# Editing a minibinder against a Sphingomonadales CdiI protein

The target was a CdiI immunity protein domain-containing protein from Sphingomonadales.

Target sequence: MGMSRKLRKEAEDRWPNLKNFLECYLHQDWPVDDGTLENAVDRAVVETPLSALKSVASEWWQWNSSAGSAPDPRRQINDGLGVNVHFQTPFDARQFMNLVYDKLIVAIRKDEKGWKP

Starting binder sequence: MSERRRELLRELREEARRAREQAARSGDEEDAEFFSDLVELIAELPEMSPEEARRKADRSFGRAHLDDPEEISSAAASLIALLYRIIDREDEQ

A model of the two together, with the target as the first chain:
Amino acid sequence: MGMSRKLRKEAEDRWPNLKNFLECYLHQDWPVDDGTLENAVDRAVVETPLSALKSVASEWWQWNSSAGSAPDPRRQINDGLGVNVHFQTPFDARQFMNLVYDKLIVAIRKDEKGWKP
Amino acid sequence: MSERRRELLRELREEARRAREQAARSGDEEDAEFFSDLVELIAELPEMSPEEARRKADRSFGRAHLDDPEEISSAAASLIALLYRIIDREDEQ
Repeated sequence: MGMSRKLRKEAEDRWPNLKNFLECYLHQDWPVDDGTLENAVDRAVVETPLSALKSVASEWWQWNSSAGSAPDPRRQINDGLGVNVHFQTPFDARQFMNLVYDKLIVAIRKDEKGWKP
Repeated sequence: MSERRRELLRELREEARRAREQAARSGDEEDAEFFSDLVELIAELPEMSPEEARRKADRSFGRAHLDDPEEISSAAASLIALLYRIIDREDEQ
């Protein structure tokens, strides 16, 4: 049907843990629940078990080297990964995904020093 | 070199400049220097073949990858992935 459905199906097939992590906490109600984007991501990290956080971080790298390397990743993030955030520029969208990874890796390495995805 | 590739390199250069400014504001001098090097490389790329561009990118960033991939920031990783996509013209999706 539309490009949005294709992007969603690709993400479900290729990066299911990354998609679930982001979509669960950054769907349309996140501003009411958390107030800020950073708070929503912090809550997602705190509420996710370590083994799942590792899967999300590994899929981030896979995503980053494929769909995420697009010059404009905004549709991949919004429609594919189910992230309900308005990005003014492609740079802002990349910064968001970088924020996500940075929080994941800090949390994982707190328990497992030197862990690599 | 195609006009589309030139446009993408200009956009990447601007993103690298913004990443440099962000790193400098955060006091991350290693990332700021990394993004300064990236800006300079991008300026040279339009004069190169894809093969020359890839070799130069490998020389400039391959050492950083080999030295300590744990310390490469997500900001650096995301822009490097985009750089190689543009060099290889693999804008498939």

All structures and binding effects described here were computed, not measured.

## Candidate 1: Q22M and E70P

Q22M and E70P left predicted binding essentially unchanged, so the starting design remained the current lead. On binder helix 1, Q22 had only grazed target Q95, whereas methionine lay against both Q95 and F91. In the binder's loop, proline gave up E70's salt bridge to target K116. The gain and loss may have cancelled, or both may have been minor.

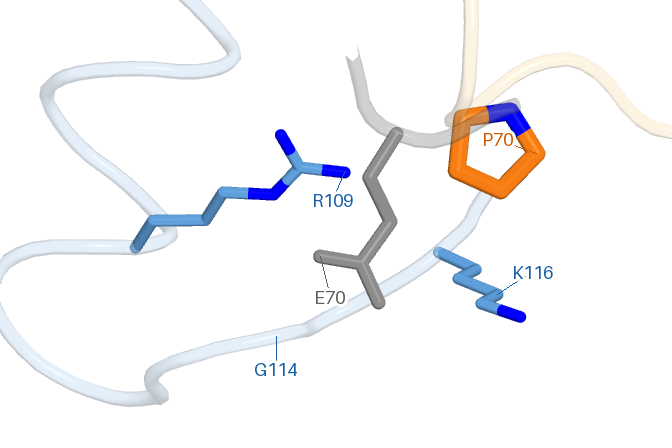
Binder edit E70P near target R109, G114 and K116, with the old side chain gray, the new one orange and target residues blue. In every panel, a dashed line is a polar contact in that particular model; only those that persist from model to model count as bonds in the text.

## Candidate 2: E70A and A81D

E70A with A81D was predicted to weaken binding sharply. The binder could not be placed reliably, leaving no new contacts to examine. Since candidate 1 had tolerated losing E70's salt bridge, suspicion fell on A81D, which put a charge where a small helix 4 side chain had rested against target N64.

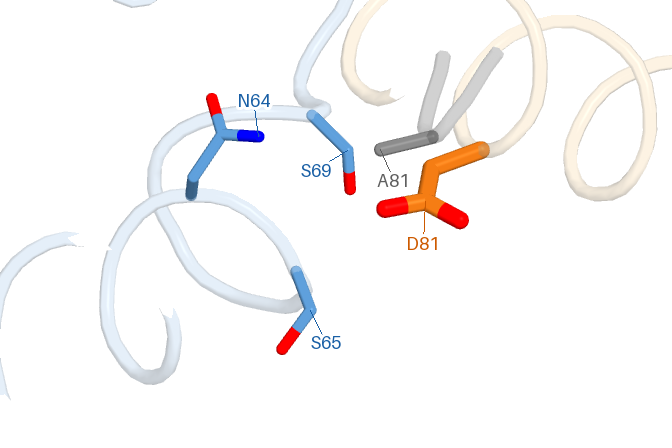
Binder edit A81D with target N64, S65 and S69.

## Candidate 3: I72Y and S78N

With I72Y and S78N, predicted binding was greatly reduced, and the binding geometry became uncertain. Binder loop residue I72 had merely brushed target W61, but S78 on helix 4 had contacted target R94 and hydrogen-bonded to N98. Asparagine can also form hydrogen bonds, though it may have been too long for this spot.

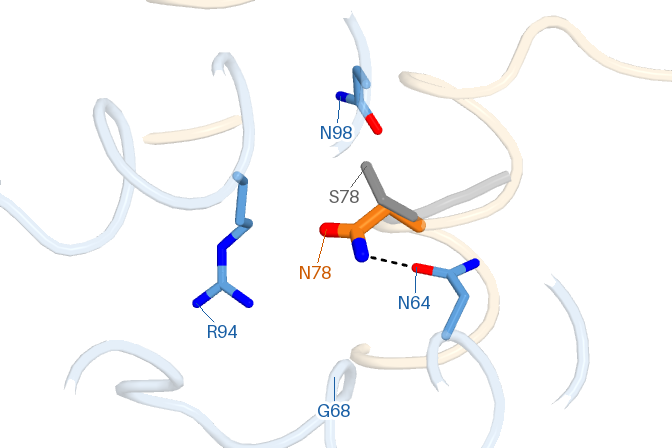
Binder edit S78N among target N64, G68, R94 and N98.

## Candidate 4: A77Y and S78I

The A77Y and S78I pair was far inferior by the score and yielded no dependable complex. Binder A77 had sat against target W61, close enough to the target helix for a backbone hydrogen bond to N64. Tyrosine plausibly crowded that approach, while isoleucine lacked the hydroxyl that binder S78 had offered target N98.

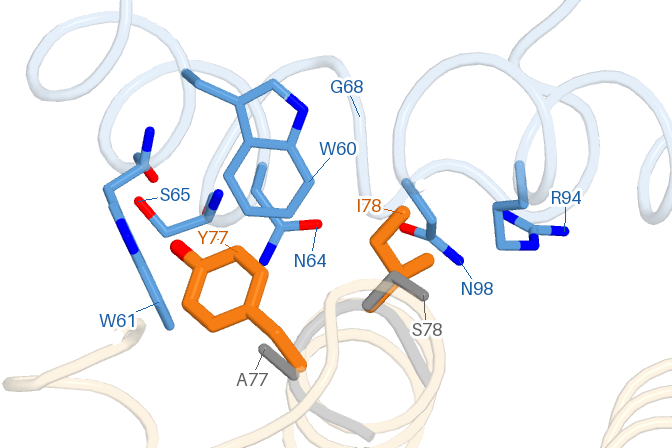
Binder edits S78I and A77Y, overlaid on the earlier pose, near target W61, N64, R94 and N98.

## Candidate 5: A77N and L82D

A77N and L82D together were predicted to weaken binding severely, with no clear docking arrangement. Both replaced nonpolar helix 4 side chains that had met target rings: A77 against W61, and L82 against P71. Burying an amide or a carboxylate there would probably cost water interactions without good replacements.

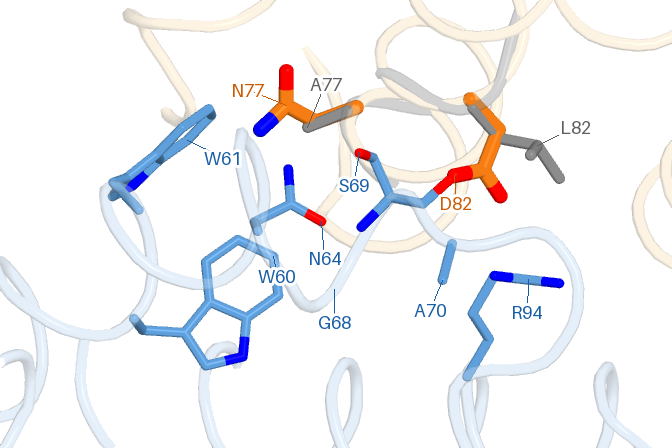
Binder edits L82D and A77N, superposed on the earlier pose, near target W61, N64, A70 and R94.

## Candidate 6: E70P and A75P

Predicted binding fell steeply with E70P and A75P, and the binder's position was unresolved. E70P had been tolerated in candidate 1, which pointed toward A75P. Although binder A75 made only glancing contact with target N98, proline lacks a backbone NH and could have distorted helix 4 beside S74, a residue hydrogen-bonded to target N98 and D102.

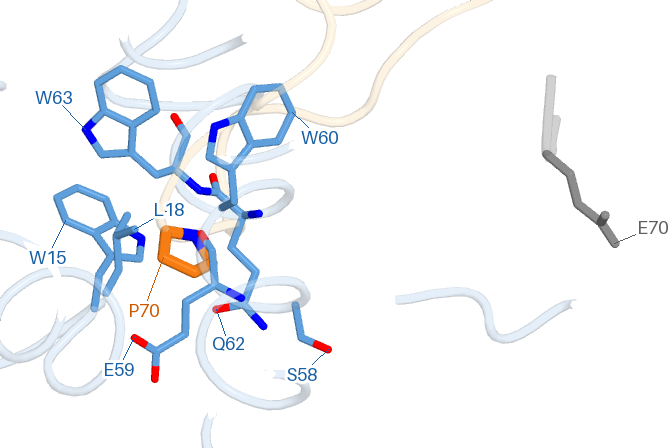
Binder edit E70P, with the variant laid onto the earlier pose, near target E59, W60 and W63.

## Candidate 7: L8A and E70L

Combining L8A with E70L greatly reduced predicted binding. On binder helix 1, alanine lost the contact L8 had made with target P71. Binder L70 lay along target R109 and K116, and binder D68 took over the salt bridge to K116. With that charge pair replaced, the lost nonpolar cover on P71 seemed the likelier cause, though neither edit was tested alone.

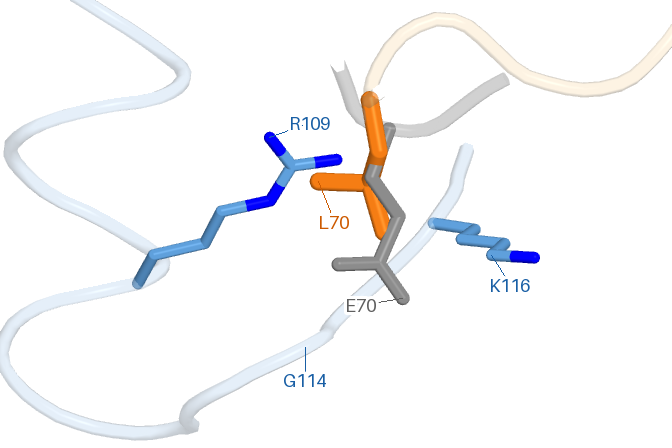
Binder edit E70L beside target R109, G114 and K116.

## Candidate 8: A75L and S78F

A75L plus S78F scored far below the current lead, and no trustworthy complex emerged. Both edits added hydrophobic bulk to helix 4 near target N98. Phenylalanine could not reproduce the hydrogen bond from binder S78, and its ring may not have fitted beside target R94.

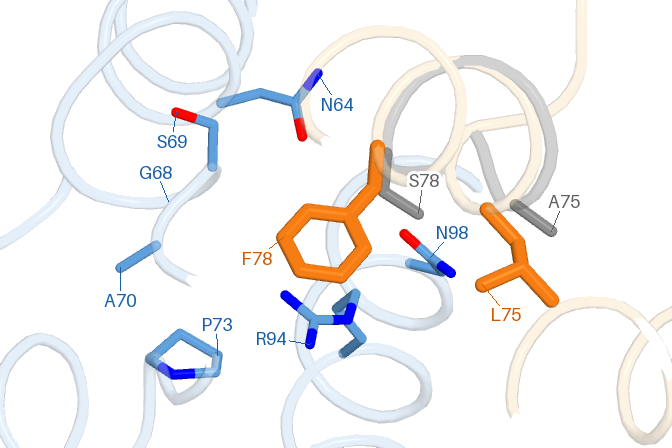
Binder edits S78F and A75L, overlaid on the earlier pose, near target N64, R94 and N98.

## Candidate 9: Q22H and I72S

Q22H and I72S were predicted to weaken binding, plainly but not drastically. Binder H22 gained a hydrogen bond to target Q95, and S72 skimmed target W61 much as isoleucine had. Elsewhere, binder S78 lost contact with target R94. This suggested a shift in the seating of helix 4 that the new hydrogen bond did not repay.

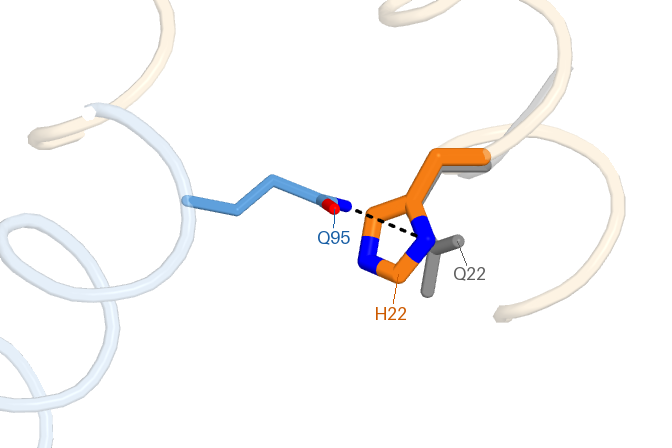
Binder edit Q22H next to target Q95.

## Candidate 10: E15I and L82A

After E15I and L82A, predicted binding was much reduced and the docking was ambiguous. Binder E15 on helix 1 had leaned against target F91 and formed a salt bridge with R94, which isoleucine cannot make. Alanine also offered less surface to target P71 than binder L82 had. Either loss could have mattered.

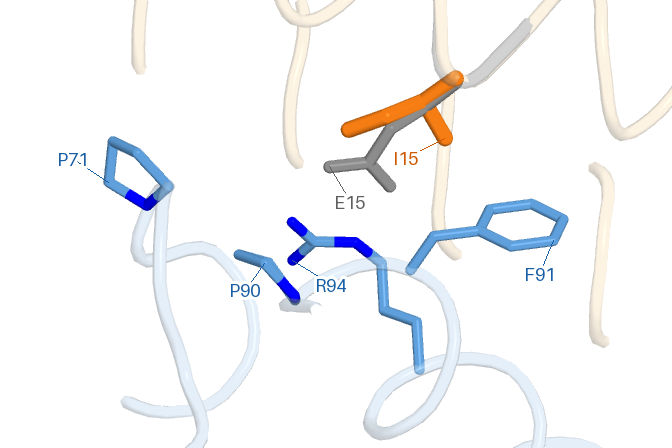
Binder edit E15I, superposed on the earlier pose, with target P71, P90, F91 and R94.

## Candidate 11: A75N and S78E

The candidate carrying A75N and S78E was markedly inferior by the score, with no reliable placement. Glutamate might seem a natural partner for target R94, but it is much longer than the serine that had bonded to target N98. Polar, charged and hydrophobic replacements of binder S78 had now all fared badly, suggesting a size limit, although each came with a second edit.

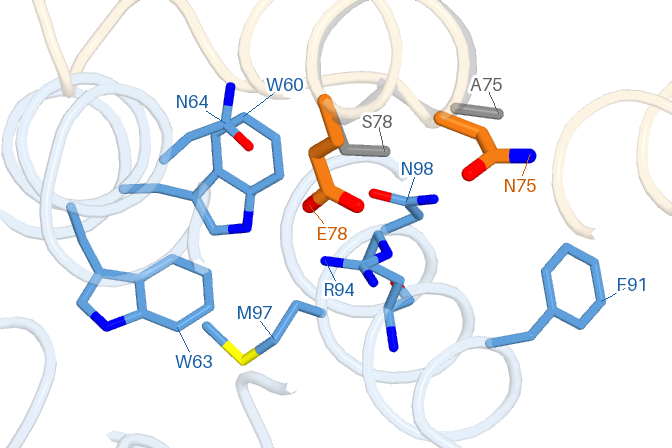
Binder edits S78E and A75N, laid onto the earlier pose, near target N64, R94 and N98.

## Candidate 12: R18A and A77I

R18A and A77I were predicted to weaken binding substantially, and the complex was poorly defined. Alanine removed the long helix 1 side chain that had lain against target F91. Isoleucine added branched bulk where binder A77 had closely approached target W61 and N64. Their separate effects could not be told apart.

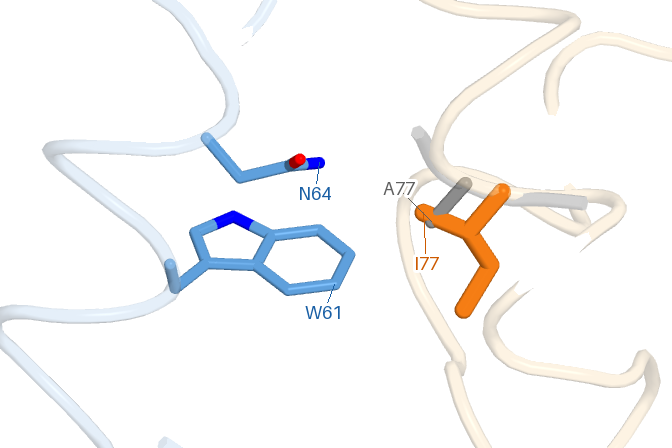
Binder edit A77I beside target W61 and N64.

## Candidate 13: I72F and A77I

Pairing I72F with A77I also left predicted binding greatly reduced. Binder I77 still touched target W61, but the backbone hydrogen bond to N64 was gone, and binder F72 found no lasting partner. Binder S74 and S78 lost their respective contacts with target W60 and R94. The pattern was consistent with a larger residue at 77 wedging helix 4 away from the target.

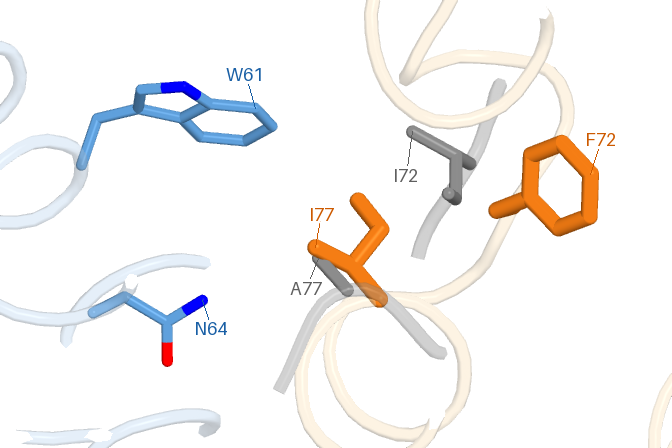
Binder edits A77I and I72F with target W61 and N64.

## Candidate 14: E11Q and R85H

E11Q and R85H were predicted to strengthen binding, and this candidate became the current lead. On binder helix 1, E11 had lacked a consistent partner, whereas Q11 hydrogen-bonded to the backbone of target P71. Its amide can donate to a carbonyl, which a carboxylate cannot.

On helix 4, H85 gave up arginine's hydrogen bonds to target S69 and the S66 backbone, but rested against S69 and P71. Binder A81 also gained contact with target S69. A closer fit around this target loop may explain the gain, though neither edit could be credited alone.

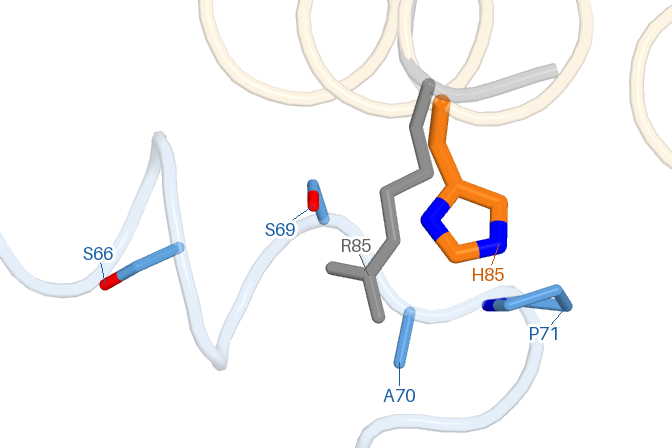
Binder edit R85H with target S66, S69, A70 and P71.

## Candidate 15: A75S and L82F

Adding A75S and L82F improved predicted binding, and both were carried into the current lead alongside Q11 and H85. Binder S75 touched target N98 only lightly, as alanine had. Binder F82 kept leucine's contact with target P71 and also reached R94. An aromatic ring suits both a proline ring and an arginine side chain, making L82F the more plausible contributor, although it was not isolated.

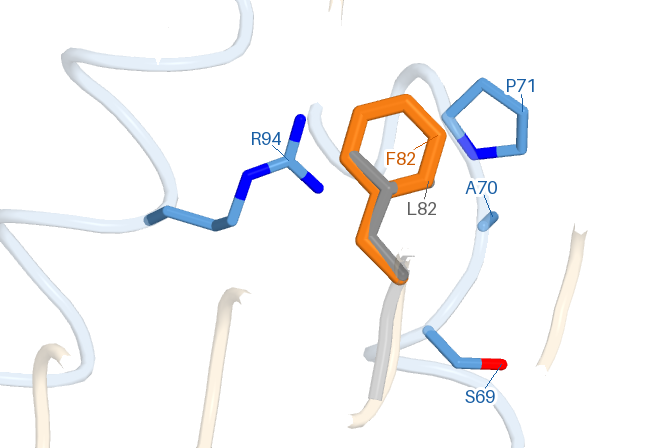
Binder edit L82F among target S69, A70, P71 and R94.

## Candidate 16: L8Y and S74Q

Against the updated lead, L8Y and S74Q were far inferior by the score. Binder Y8 preserved the contact with target P71. Binder S74 had nestled among target W60, N98 and Y101, hydrogen-bonding to D102 and the N98 backbone, but glutamine retained only the Y101 contact. The site appeared to need a short hydroxyl side chain, with a longer polar group unable to substitute.

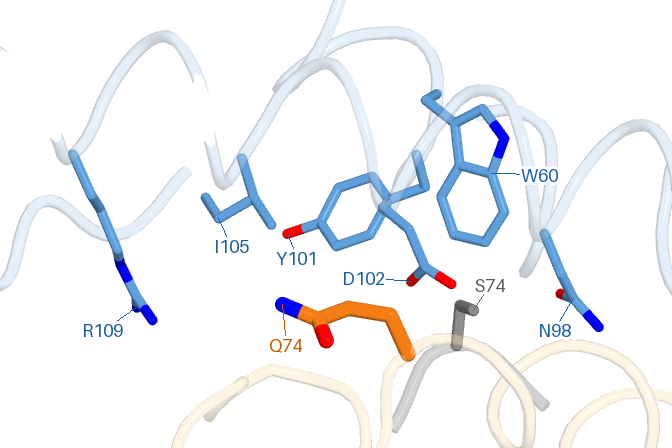
Binder edit S74Q near target W60, N98, Y101 and D102.

## Candidate 17: R25E and K56R

R25E and K56R made no appreciable difference to predicted binding and were not kept. Neither binder position, on helices 1 and 3 respectively, engaged the target consistently before or after. That probably explained why even a charge reversal was tolerated.

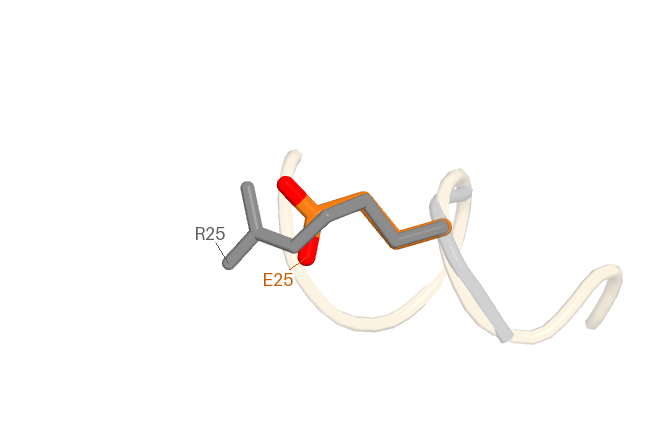
Binder edit R25E, with no target residue close enough to be drawn.

## Candidate 18: R18Q and A43P

Predicted binding was about the same with R18Q and A43P, so the current lead stood. Binder Q18 lay against target F91 as arginine had, suggesting that this contact did not require a positive charge. Binder position 43, on helix 2, stayed out of the interface as either alanine or proline.

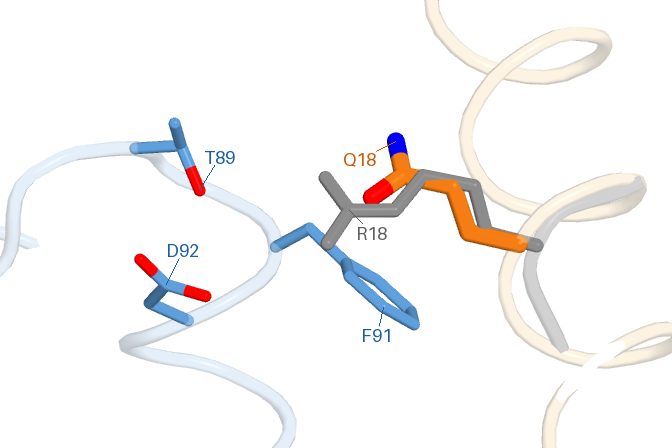
Binder edit R18Q beside target T89, F91 and D92.

## Candidate 19: R4F and E15R

R4F with E15R was predicted to weaken binding heavily, and the binder lacked a well-defined position. Binder R4 had only brushed target P71. E15R, however, put a positive charge in place of the salt-bridge partner of target R94, so repulsion was a reasonable explanation. It also fitted the poor result when E15 was replaced in candidate 10.

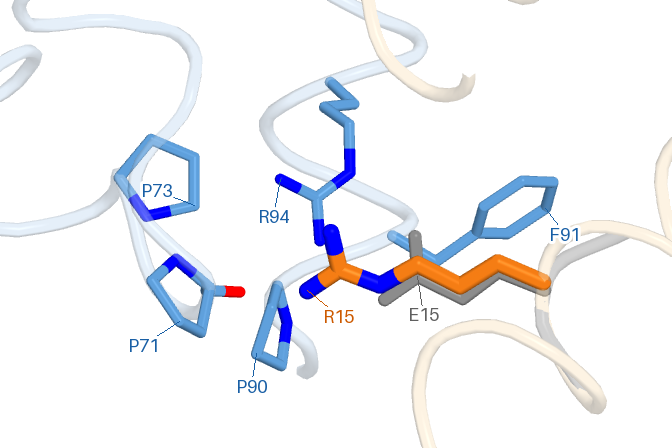
Binder edit E15R, overlaid on the earlier pose, near target P71, F91 and R94.

## The final design

Candidate 15 was the best overall, carrying E11Q, A75S, L82F and R85H. It was far superior to the starting design by the score, and its interface was predicted with confidence.

Final binder sequence: MSERRRELLRQLREEARRAREQAARSGDEEDAEFFSDLVELIAELPEMSPEEARRKADRSFGRAHLDDPEEISSSAASLIAFLYHIIDREDEQ

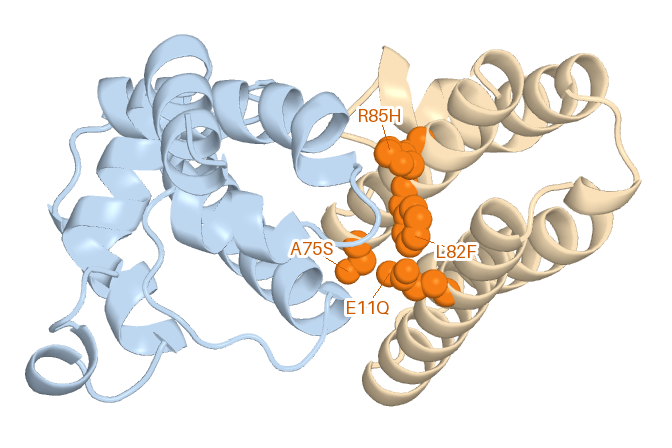
The whole final complex, with the target pale blue, the binder pale orange and side chains that differ from the start as orange spheres.

## What the predictions favored for this target

The predictions favored small side chains where binder helix 4 met the target's helices. S74 hydrogen-bonded to target N98 and D102, and S78 to N98, while A77 fitted against W61 and N64, and A81 against N64 and S69. Every candidate that enlarged one of these four fared much worse, although always with a second edit present.

Larger groups were favored around target P71: binder L8, F82 and H85 covered its ring, and Q11 bonded to its backbone. On helix 1, the preferred arrangement kept acidic E15 opposite target R94, with E15, R18, A19 and Q22 against target F91. Glutamine also served at binder position 18.

The binder's loop added contacts from P69 to target W61 and P117, from E70 to R109 and K116, and a salt bridge from D68 to K116. The starting salt bridge from E70 appeared dispensable.

The predictions argued against bulk at binder positions 74, 77, 78 and 81, proline at 75, shrinking the nonpolar residues at 8 or 82, and removing the negative charge at 15.